# An antibody Fv against a DUF3426 domain

Target, a DUF3426 domain-containing protein from Nitrosopumilus sp.: MISASILPAAYAVESLDRLQVTSPRLADFRGNTVSENVIVNQLVVITANITNNQDISQDFVYIVQIKDSQNIIQYLNFFKAEVTPTKTFSPGVSWTPNISGKFVVEIYVWESFENPEPLSEFLTLNMTAS

Starting Fv: VH: EVKLEESGGGLVQPGGSMKLSCAASGFNMSMFEMDWVRQSPEKGLEWVAEILSGDGEPAIHYAESVKGRFTVSRDDSKSSVYLQMNSLRAEDTGIYYCSGINFEYWGQGTLVTVSA VL: QVVLTQSPGIMSASPGEKVTITCSASSSVLFMYWFQQKPGTSPKLWIYSTSFLHSGVPARFRGSGSGTSYSLTISRMEAEDAATYYCQQKYSYPLTFGGGTKLEIK

Modelled complex:
């Protein structure tokens, strides 16, 4: 039986297990969940709950990409943050749709732009602007 | 309607202290990072500080020129952000803006003049 | 820190002219942000994530670039476009702005 050195790095949570990303949703400025049917020229917030499953703080980038029905990107923005051990953080980015139509909202949570390891599976939402 | 209103600016001598406030309304400030940006004729726009949202101790970042002298804080229950400025220097003179929601909204600014 | 160098510092354009303002970063920044400011007012977000127009921005504006080289283009200058334009990077702390480009109407 080897006396294993304590292996904090070897016991490090795999990148996809570091954060739990739940409740992807559209919201208003007050943080109230709104339906997937939104109004052109009316701002919507794209948010999710991000829980740190680790004993250490985790830097991340919250990335939102929105594609129309022709798969053309209509929105791309991001938010850099840090979530402390075991805490939940609900980042938001805002978009004011300027065209009507159906959209797919994609949410990515990466470690950084320099090291784009996904910290969760990406999430999607549907949105219809009219 | 989203509004940001800065206050607390004025005339101060070098080495003095001043606290700026930013009152936010029309949105849930706890969901968003908040920033201080200053502007002078010599330097144009200069980012000063950012305070992130989150449970617990929010992450804070400062421009190198103000580290150790300025302290940003937030009170989400009062929808307010603060900038405590200590050891003020002439080069800190400028209009100080509060900005939020990924720099989409800005206040009208408050003038800080540091002059002997 | 990432230094943003805007060019030109000041320029004039006649109505209908194409205008191009550049922003060069000292290291790669992935995205660029642009702000418009008129005298006596606060900056307004104009272009975000390099190429996306903020709500209410006229379609004659265009953002482009990658890596260290970014630009704001006006396809046909209008009098209301006279303003100072600032670029910003949010890629790495500290966040930084360019020195500004003052665009005047002839």
């Amino acid at each position: 039986m080897i006396s294993a050195s304590i292996l904090p790095a070897a016991y490090a949570v795999e990148s996809l297990d570091r954060l739990q990303v739940t409740s992807p949703r559209l919201a208003d400025f007050r943080g109230n969940t709104v339906s997937e049917n939104v109004i052109v020229n009316q701002l919507v917030v794209i948010t999710a709950n991000i829980t740190n499953n680790q004993d250490i703080s985790q830097d991340f980038v919250y990335i939102v990409q929105i594609k129309d029905s022709q798969n053309i990107i209509q929105y791309l923005n991001f938010f850099k943050a840090e979530v402390t051990p075991t805490k939940t953080f609900s980042p938001g980015v805002s978009w004011t749709p300027n065209i009507s139509g159906k959209f797919v909202v994609e949410i990515y949570v990466w470690e950084s732009f320099e090291n784009p390891e996904p910290l969760s599976e990406f999430l999607t939402l549907n949105m219809t602007a009219s | 309607e989203v509004k940001l209103e800065e206050s607390g600016g004025g005339l101060v001598q070098p080495g003095g202290s001043m606290k700026l406030s930013c009152a936010a309304s029309g949105f849930n400030m706890s969901m968003f990072e908040m920033d201080w940006v200053r502007q002078s004729p010599e330097k144009g726009l200069e980012w000063v500080a950012e305070i992130l949202s989150g449970d617990g101790e929010p992450a804070i970042h400062y421009a190198e020129s103000v580290k150790g002298r300025f302290t940003v804080s937030r009170d989400d229950s009062k929808s307010s952000v603060y900038l405590q400025m200590n050891s003020l220097r002439a080069e800190d003179t400028g209009i100080y803006y509060c900005s939020g929601i990924n720099f989409e909204y800005w206040g009208q600014g408050t003038l800080v003049t540091v002059s002997a | 820190q990432v230094v943003l160098t805007q060019s030109p510092g000041i320029m004039s354009a006649s109505p209908g002219e194409k205008v191009t303002i550049t922003c060069s970063a000292s290291s790669s920044v992935l995205f660029m942000y642009w702000f418009q400011q008129k005298p006596g007012t606060s900056p307004k977000l104009w272009i975000y994530s390099t190429s996306f127009l903020h709500s209410g921005v006229p379609a004659r504006f265009r953002g482009s670039g990658s890596g260290t080289s970014y630009s704001l283009t006006i396809s046909r200058m209008e009098a209301e476009d006279a303003a100072t334009y600032y670029c910003q990077q949010k890629y790495s702390y500290p966040l930084t702005f360019g020195g500004g480009t003052k665009l005047e109407i002839k």

The site comprised a strand from Gln74 to Val83, neighboring strands, and loops bearing Phe29 and Phe113. Binder residues are marked HC (heavy chain) or LC (light chain) and numbered sequentially along each chain; unmarked residues are the target's. Every structure and binding outcome was computed, and none was measured. Each design was made from the best so far, called the template.

## The light chain along the strand

The binder bearing LC F52L was predicted to engage the target less tightly than the template. LC Phe52 had covered Ile73, Gln74, Tyr75 and Leu76. Leucine kept the last three but missed Ile73, suggesting that the ring's breadth mattered.

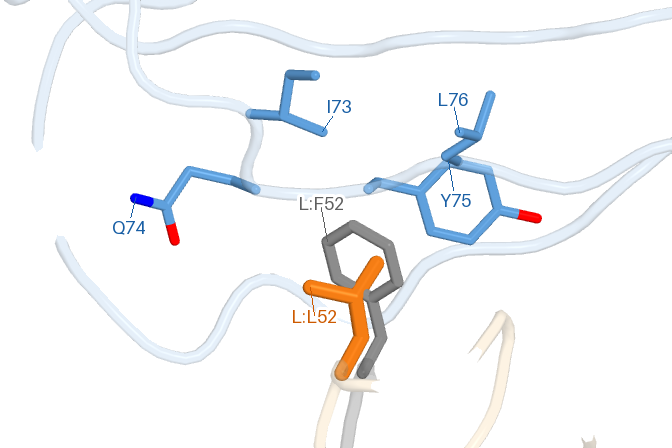
LC F52L beside Ile73 through Leu76, with the old side chain gray, the new one orange and target residues blue. These views use one predicted model apiece and draw its polar contacts as dashes; the discussion ignores those that don't recur across predictions.

With LC L30M/L95Y, the binder was expected to bind more strongly, and this design became the template. LC Met30 lay against Phe113 as leucine had, and LC Tyr95 grazed Lys80 from a position that had lacked steady contact. LC Lys90 gained a backbone hydrogen bond to Lys80, but bonds to Asn77 and Glu114 disappeared, so the contacts offered no clear explanation.

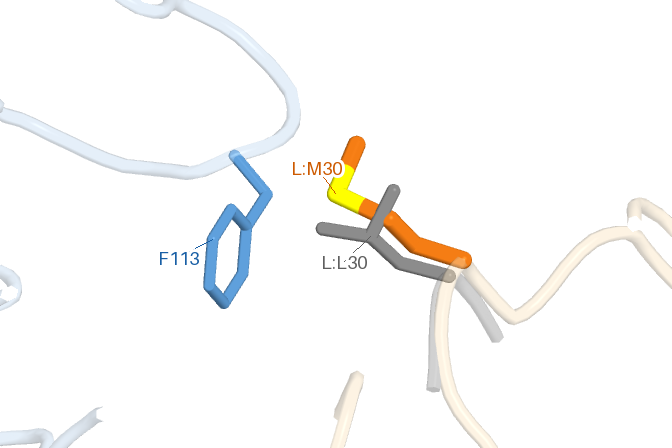
LC L30M beside Phe113.

Judged against the template, the modelled hold of HC S53L/LC Y48W was far looser. HC Leu53 added Pro91 to serine's contact with Phe89, while LC Trp48 stayed on Tyr75 and traded Asn77 for Leu76. Either larger side chain may have crowded the interface.

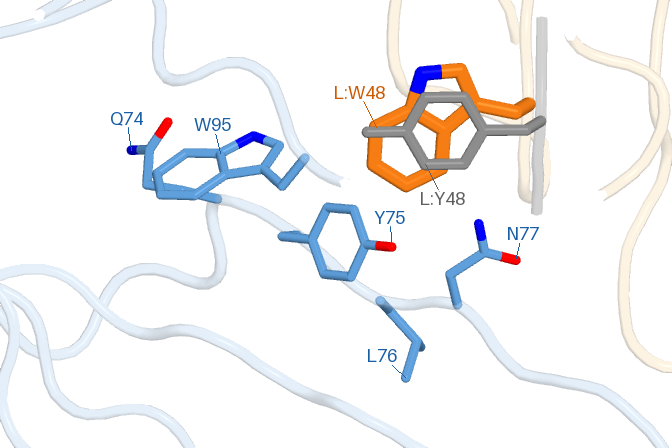
LC Y48W beside Gln74 through Asn77 and Trp95.

HC D55E/LC Y48F likely left complex formation about unaffected, and the template stayed. HC Glu55 only brushed Lys87 and Thr88, where aspartate had rested against Lys87. LC Phe48 preserved tyrosine's packing with Tyr75 and Asn77, so the hydroxyl seemed dispensable in this pairing.

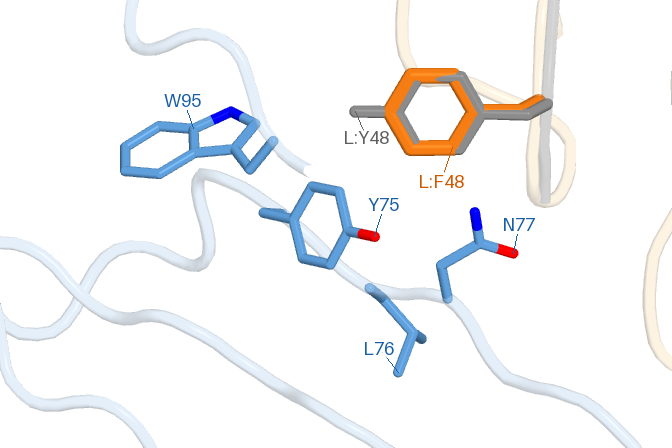
LC Y48F beside Tyr75, Leu76, Asn77 and Trp95.

The binder bearing HC F32L/LC F31Y engaged the target far less tightly in the prediction. LC Tyr31 retained Leu76, Phe78 and Phe113, but HC Leu32 lost the ring's contacts with Phe29, Val45 and Gly92. That vacated nonpolar patch was the likelier cause, although the added hydroxyl was not tested alone.

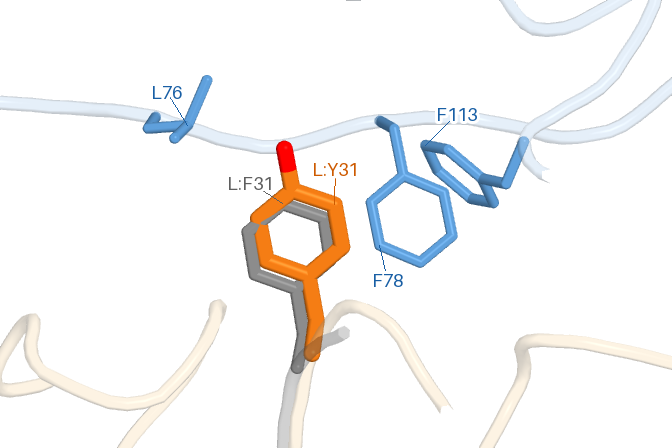
LC F31Y beside Leu76, Phe78 and Phe113.

## The Thr84 turn and the Tyr75 surface

Given HC E57S/P58S, the binder was predicted to bind more strongly, and both swaps were carried forward. HC Glu57 had only skimmed Thr84, and HC Pro58 had no steady partner. Now HC Ser57 formed a backbone-to-backbone hydrogen bond with Thr84 and met Lys87, while HC Ser58 bonded to the Glu82 backbone. Small polar residues, free of proline's constraint, plausibly let CDR-H2 settle against exposed backbone.

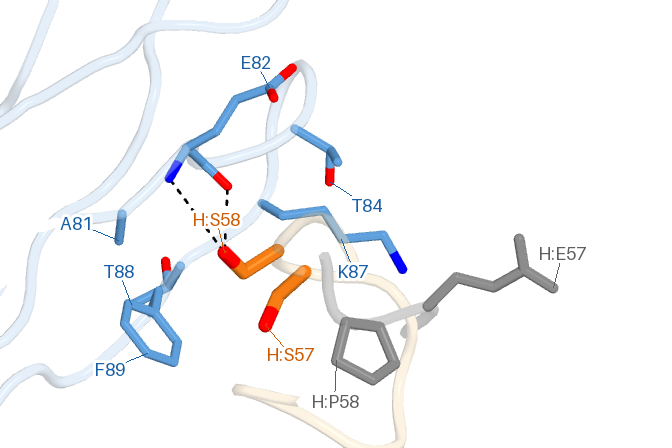
HC E57S/P58S near Glu82, Thr84 and Lys87, with the old binder laid onto the new pose.

Beside the template's, the computed hold of LC F52N was far looser. Asparagine made only glancing contact with Gln74, Tyr75 and Leu76 and none with Ile73. A small polar amide apparently replaced the ring even less well than leucine had.

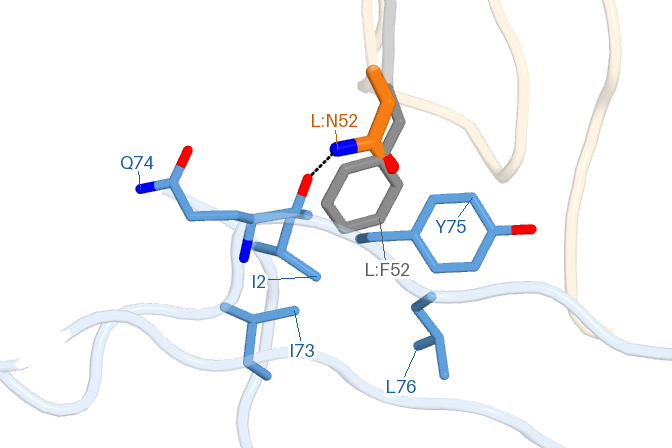
LC F52N beside Ile73 through Leu76.

## Around Phe29 and Glu82

HC E104Y/Y105G likely disfavored complex formation by a wide margin. HC Tyr104 reached Phe29 and Leu43 but gave up glutamate's hydrogen bond to Ser94, and HC Gly105 abandoned tyrosine's contact with Phe29. The lost bond, the new bulk or glycine's flexibility could each have contributed.

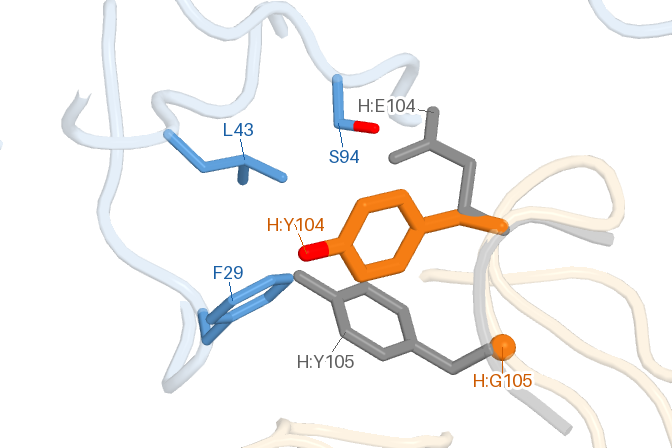
HC E104Y/Y105G near Phe29, Leu43 and Ser94.

The binder bearing HC F32R/G56E was modelled as engaging the target far less tightly than the template. HC Arg32 bonded to the Gly92 backbone in place of packing against Phe29 and Val45, and HC Glu56 lost glycine's backbone bond to Thr84. HC Ile101 also left Phe29. Charged side chains may have suited neither the nonpolar patch nor the close backbone approach.

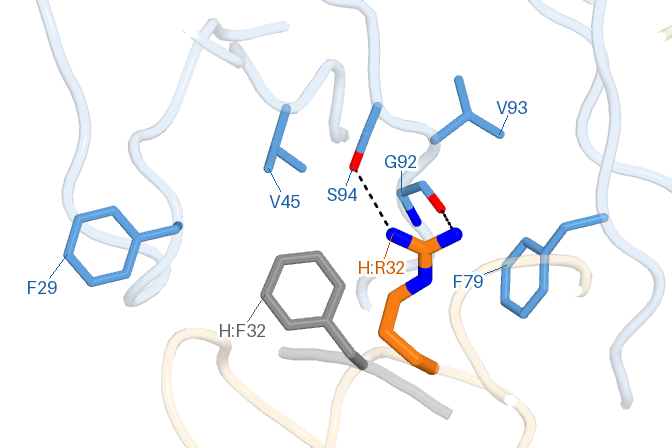
HC F32R near Phe29, Val45, Phe79 and Gly92.

With HC A59Y/LC F52G, the binder was expected to bind far less strongly. HC Tyr59 extended alanine's contact with Glu82, adding a bond to its backbone and reaching Val83. LC Gly52, however, left Ile73 through Leu76 without steady contact from that position. Given the earlier swaps there, the missing ring probably dominated.

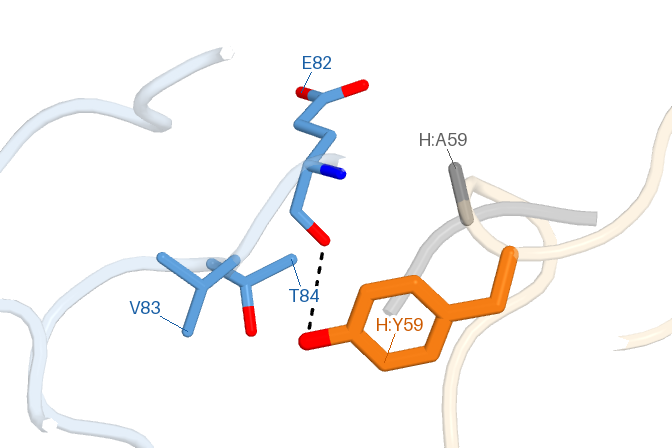
HC A59Y beside Glu82, Val83 and Thr84.

Relative to the template, the predicted hold of HC F32N/LC K90L was far looser. LC Leu90 kept lysine's contact with Phe78 and added a backbone bond to Lys80. HC Asn32 lay against Phe79 rather than Phe29 and Val45, and the HC Glu104 bond to Ser94 vanished. The recurring loss pointed to HC Phe32, though it was never swapped alone.

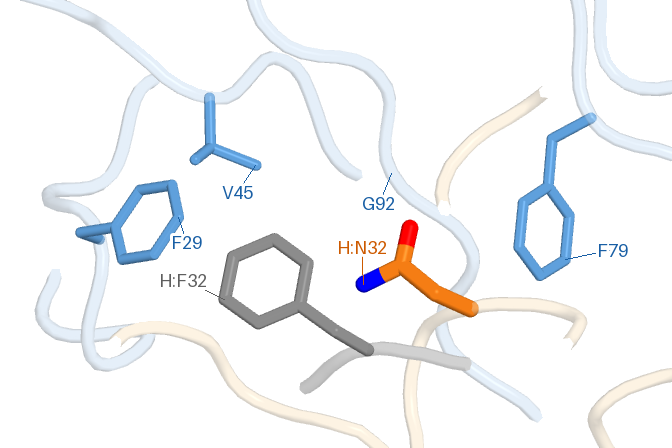
HC F32N near Phe29, Val45, Phe79 and Gly92.

HC Y105R likely made little difference to complex formation and was not kept. Arginine just brushed Phe29, where tyrosine had packed, and HC Asn102 lost its bond to the Phe78 backbone. This ring thus appeared replaceable, at least by a long side chain.

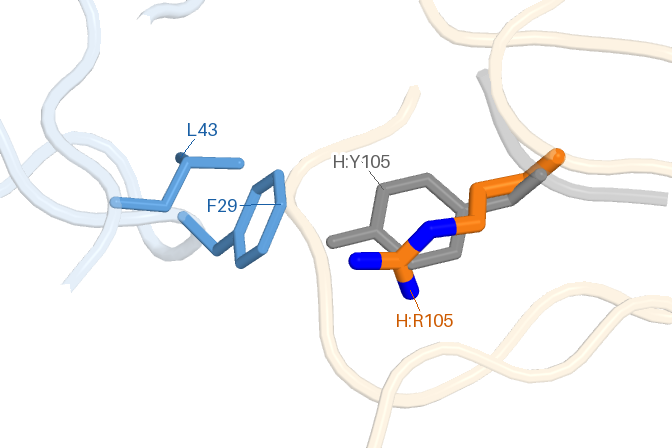
HC Y105R near Phe29 and Leu43.

The binder bearing HC E104Q/LC Y48F was computed to engage the target less tightly than the template. HC Gln104 still bonded to Ser94, but LC Phe48 kept only Tyr75, losing Asn77, and the HC Asn102 bond to Phe78 disappeared. Since LC Y48F had been tolerated in another pairing, the lost charge was a suspect, though an unproven one.

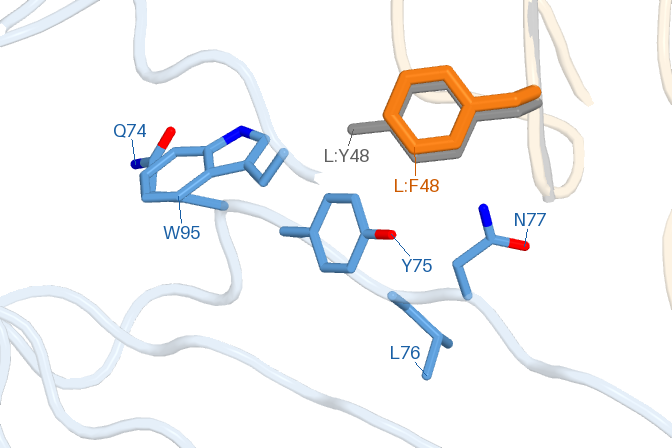
LC Y48F beside Gln74 through Asn77 and Trp95.

## The patch between Phe79 and Pro91

With HC L52F, the binder was predicted to bind more strongly, and it became the template. Phenylalanine kept leucine's contacts with Phe79, Ala81 and Phe89 and added Pro91, while HC Ser57 gained a bond to the Glu82 backbone. The broader ring probably filled this nonpolar patch more completely.

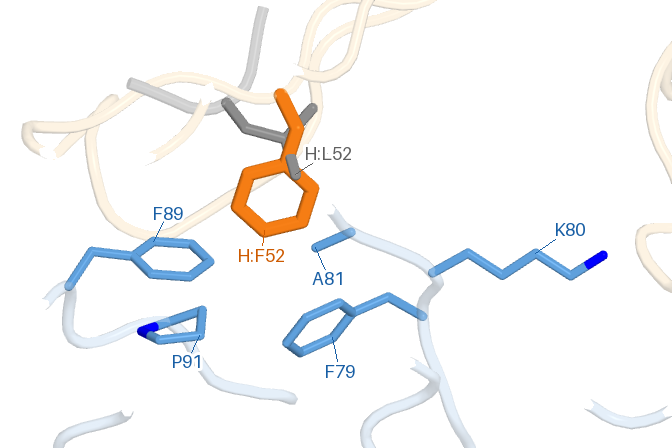
HC L52F among Phe79, Ala81, Phe89 and Pro91.

Judged against the template, the modelled hold of HC F52N/D55E was looser. Of the ring's partners, HC Asn52 retained only Ala81. HC Glu55 grazed Lys87, as aspartate had grazed Thr88 and Phe89. With HC D55E tolerated in an earlier pairing, the lost aromatic packing was the likelier cause.

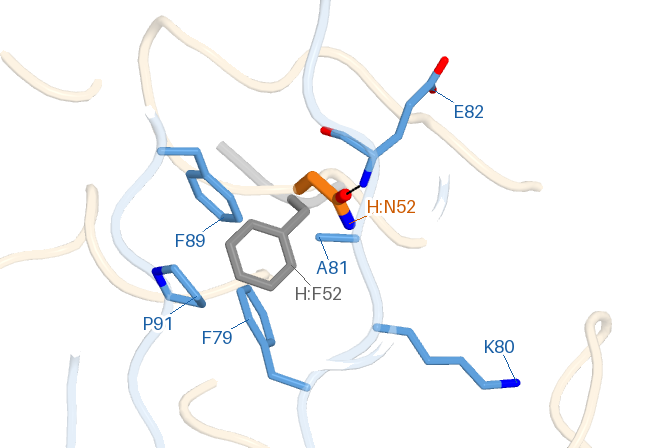
HC F52N near Phe79, Ala81, Phe89 and Pro91.

## The interface as a whole

The best design combined HC L52F/E57S/P58S with LC L30M/L95Y and was predicted to bind far more strongly than the starting Fv.

Final Fv: VH: EVKLEESGGGLVQPGGSMKLSCAASGFNMSMFEMDWVRQSPEKGLEWVAEIFSGDGSSAIHYAESVKGRFTVSRDDSKSSVYLQMNSLRAEDTGIYYCSGINFEYWGQGTLVTVSA VL: QVVLTQSPGIMSASPGEKVTITCSASSSVMFMYWFQQKPGTSPKLWIYSTSFLHSGVPARFRGSGSGTSYSLTISRMEAEDAATYYCQQKYSYPYTFGGGTKLEIK

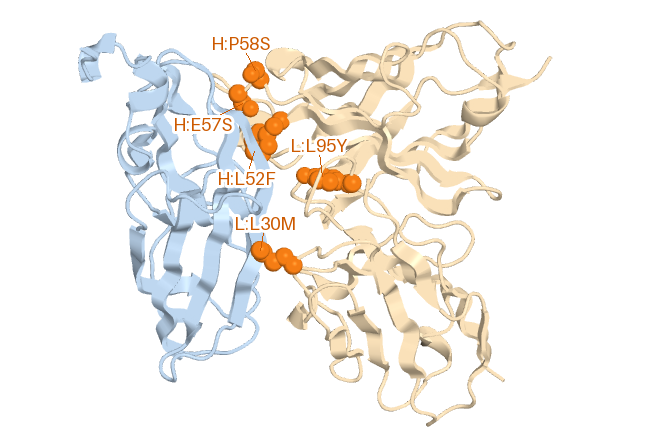
The final complex, with the target pale blue, the binder pale orange and side chains that differ from the start as orange spheres.

The predictions favored aromatic rings on three largely nonpolar patches: LC Phe52 over Ile73 through Leu76, HC Phe52 among Phe79, Ala81, Phe89 and Pro91, and HC Phe32 against Phe29, Val45 and Gly92. Single swaps supported the first two, while the third rested on paired swaps. Every design with a smaller or polar residue in place of one of these rings fared worse.

Between the patches, the predictions favored small residues at HC positions 56 to 58, able to hydrogen-bond with Glu82 and Thr84, and more tentatively a glutamate at HC 104 facing Ser94. LC Met30 and LC Tyr95 helped as a pair, while HC 55 and HC 105 allowed some variation. Added bulk at HC 53 together with LC 48 was disfavored, as was trading a well-seated ring for new contacts elsewhere.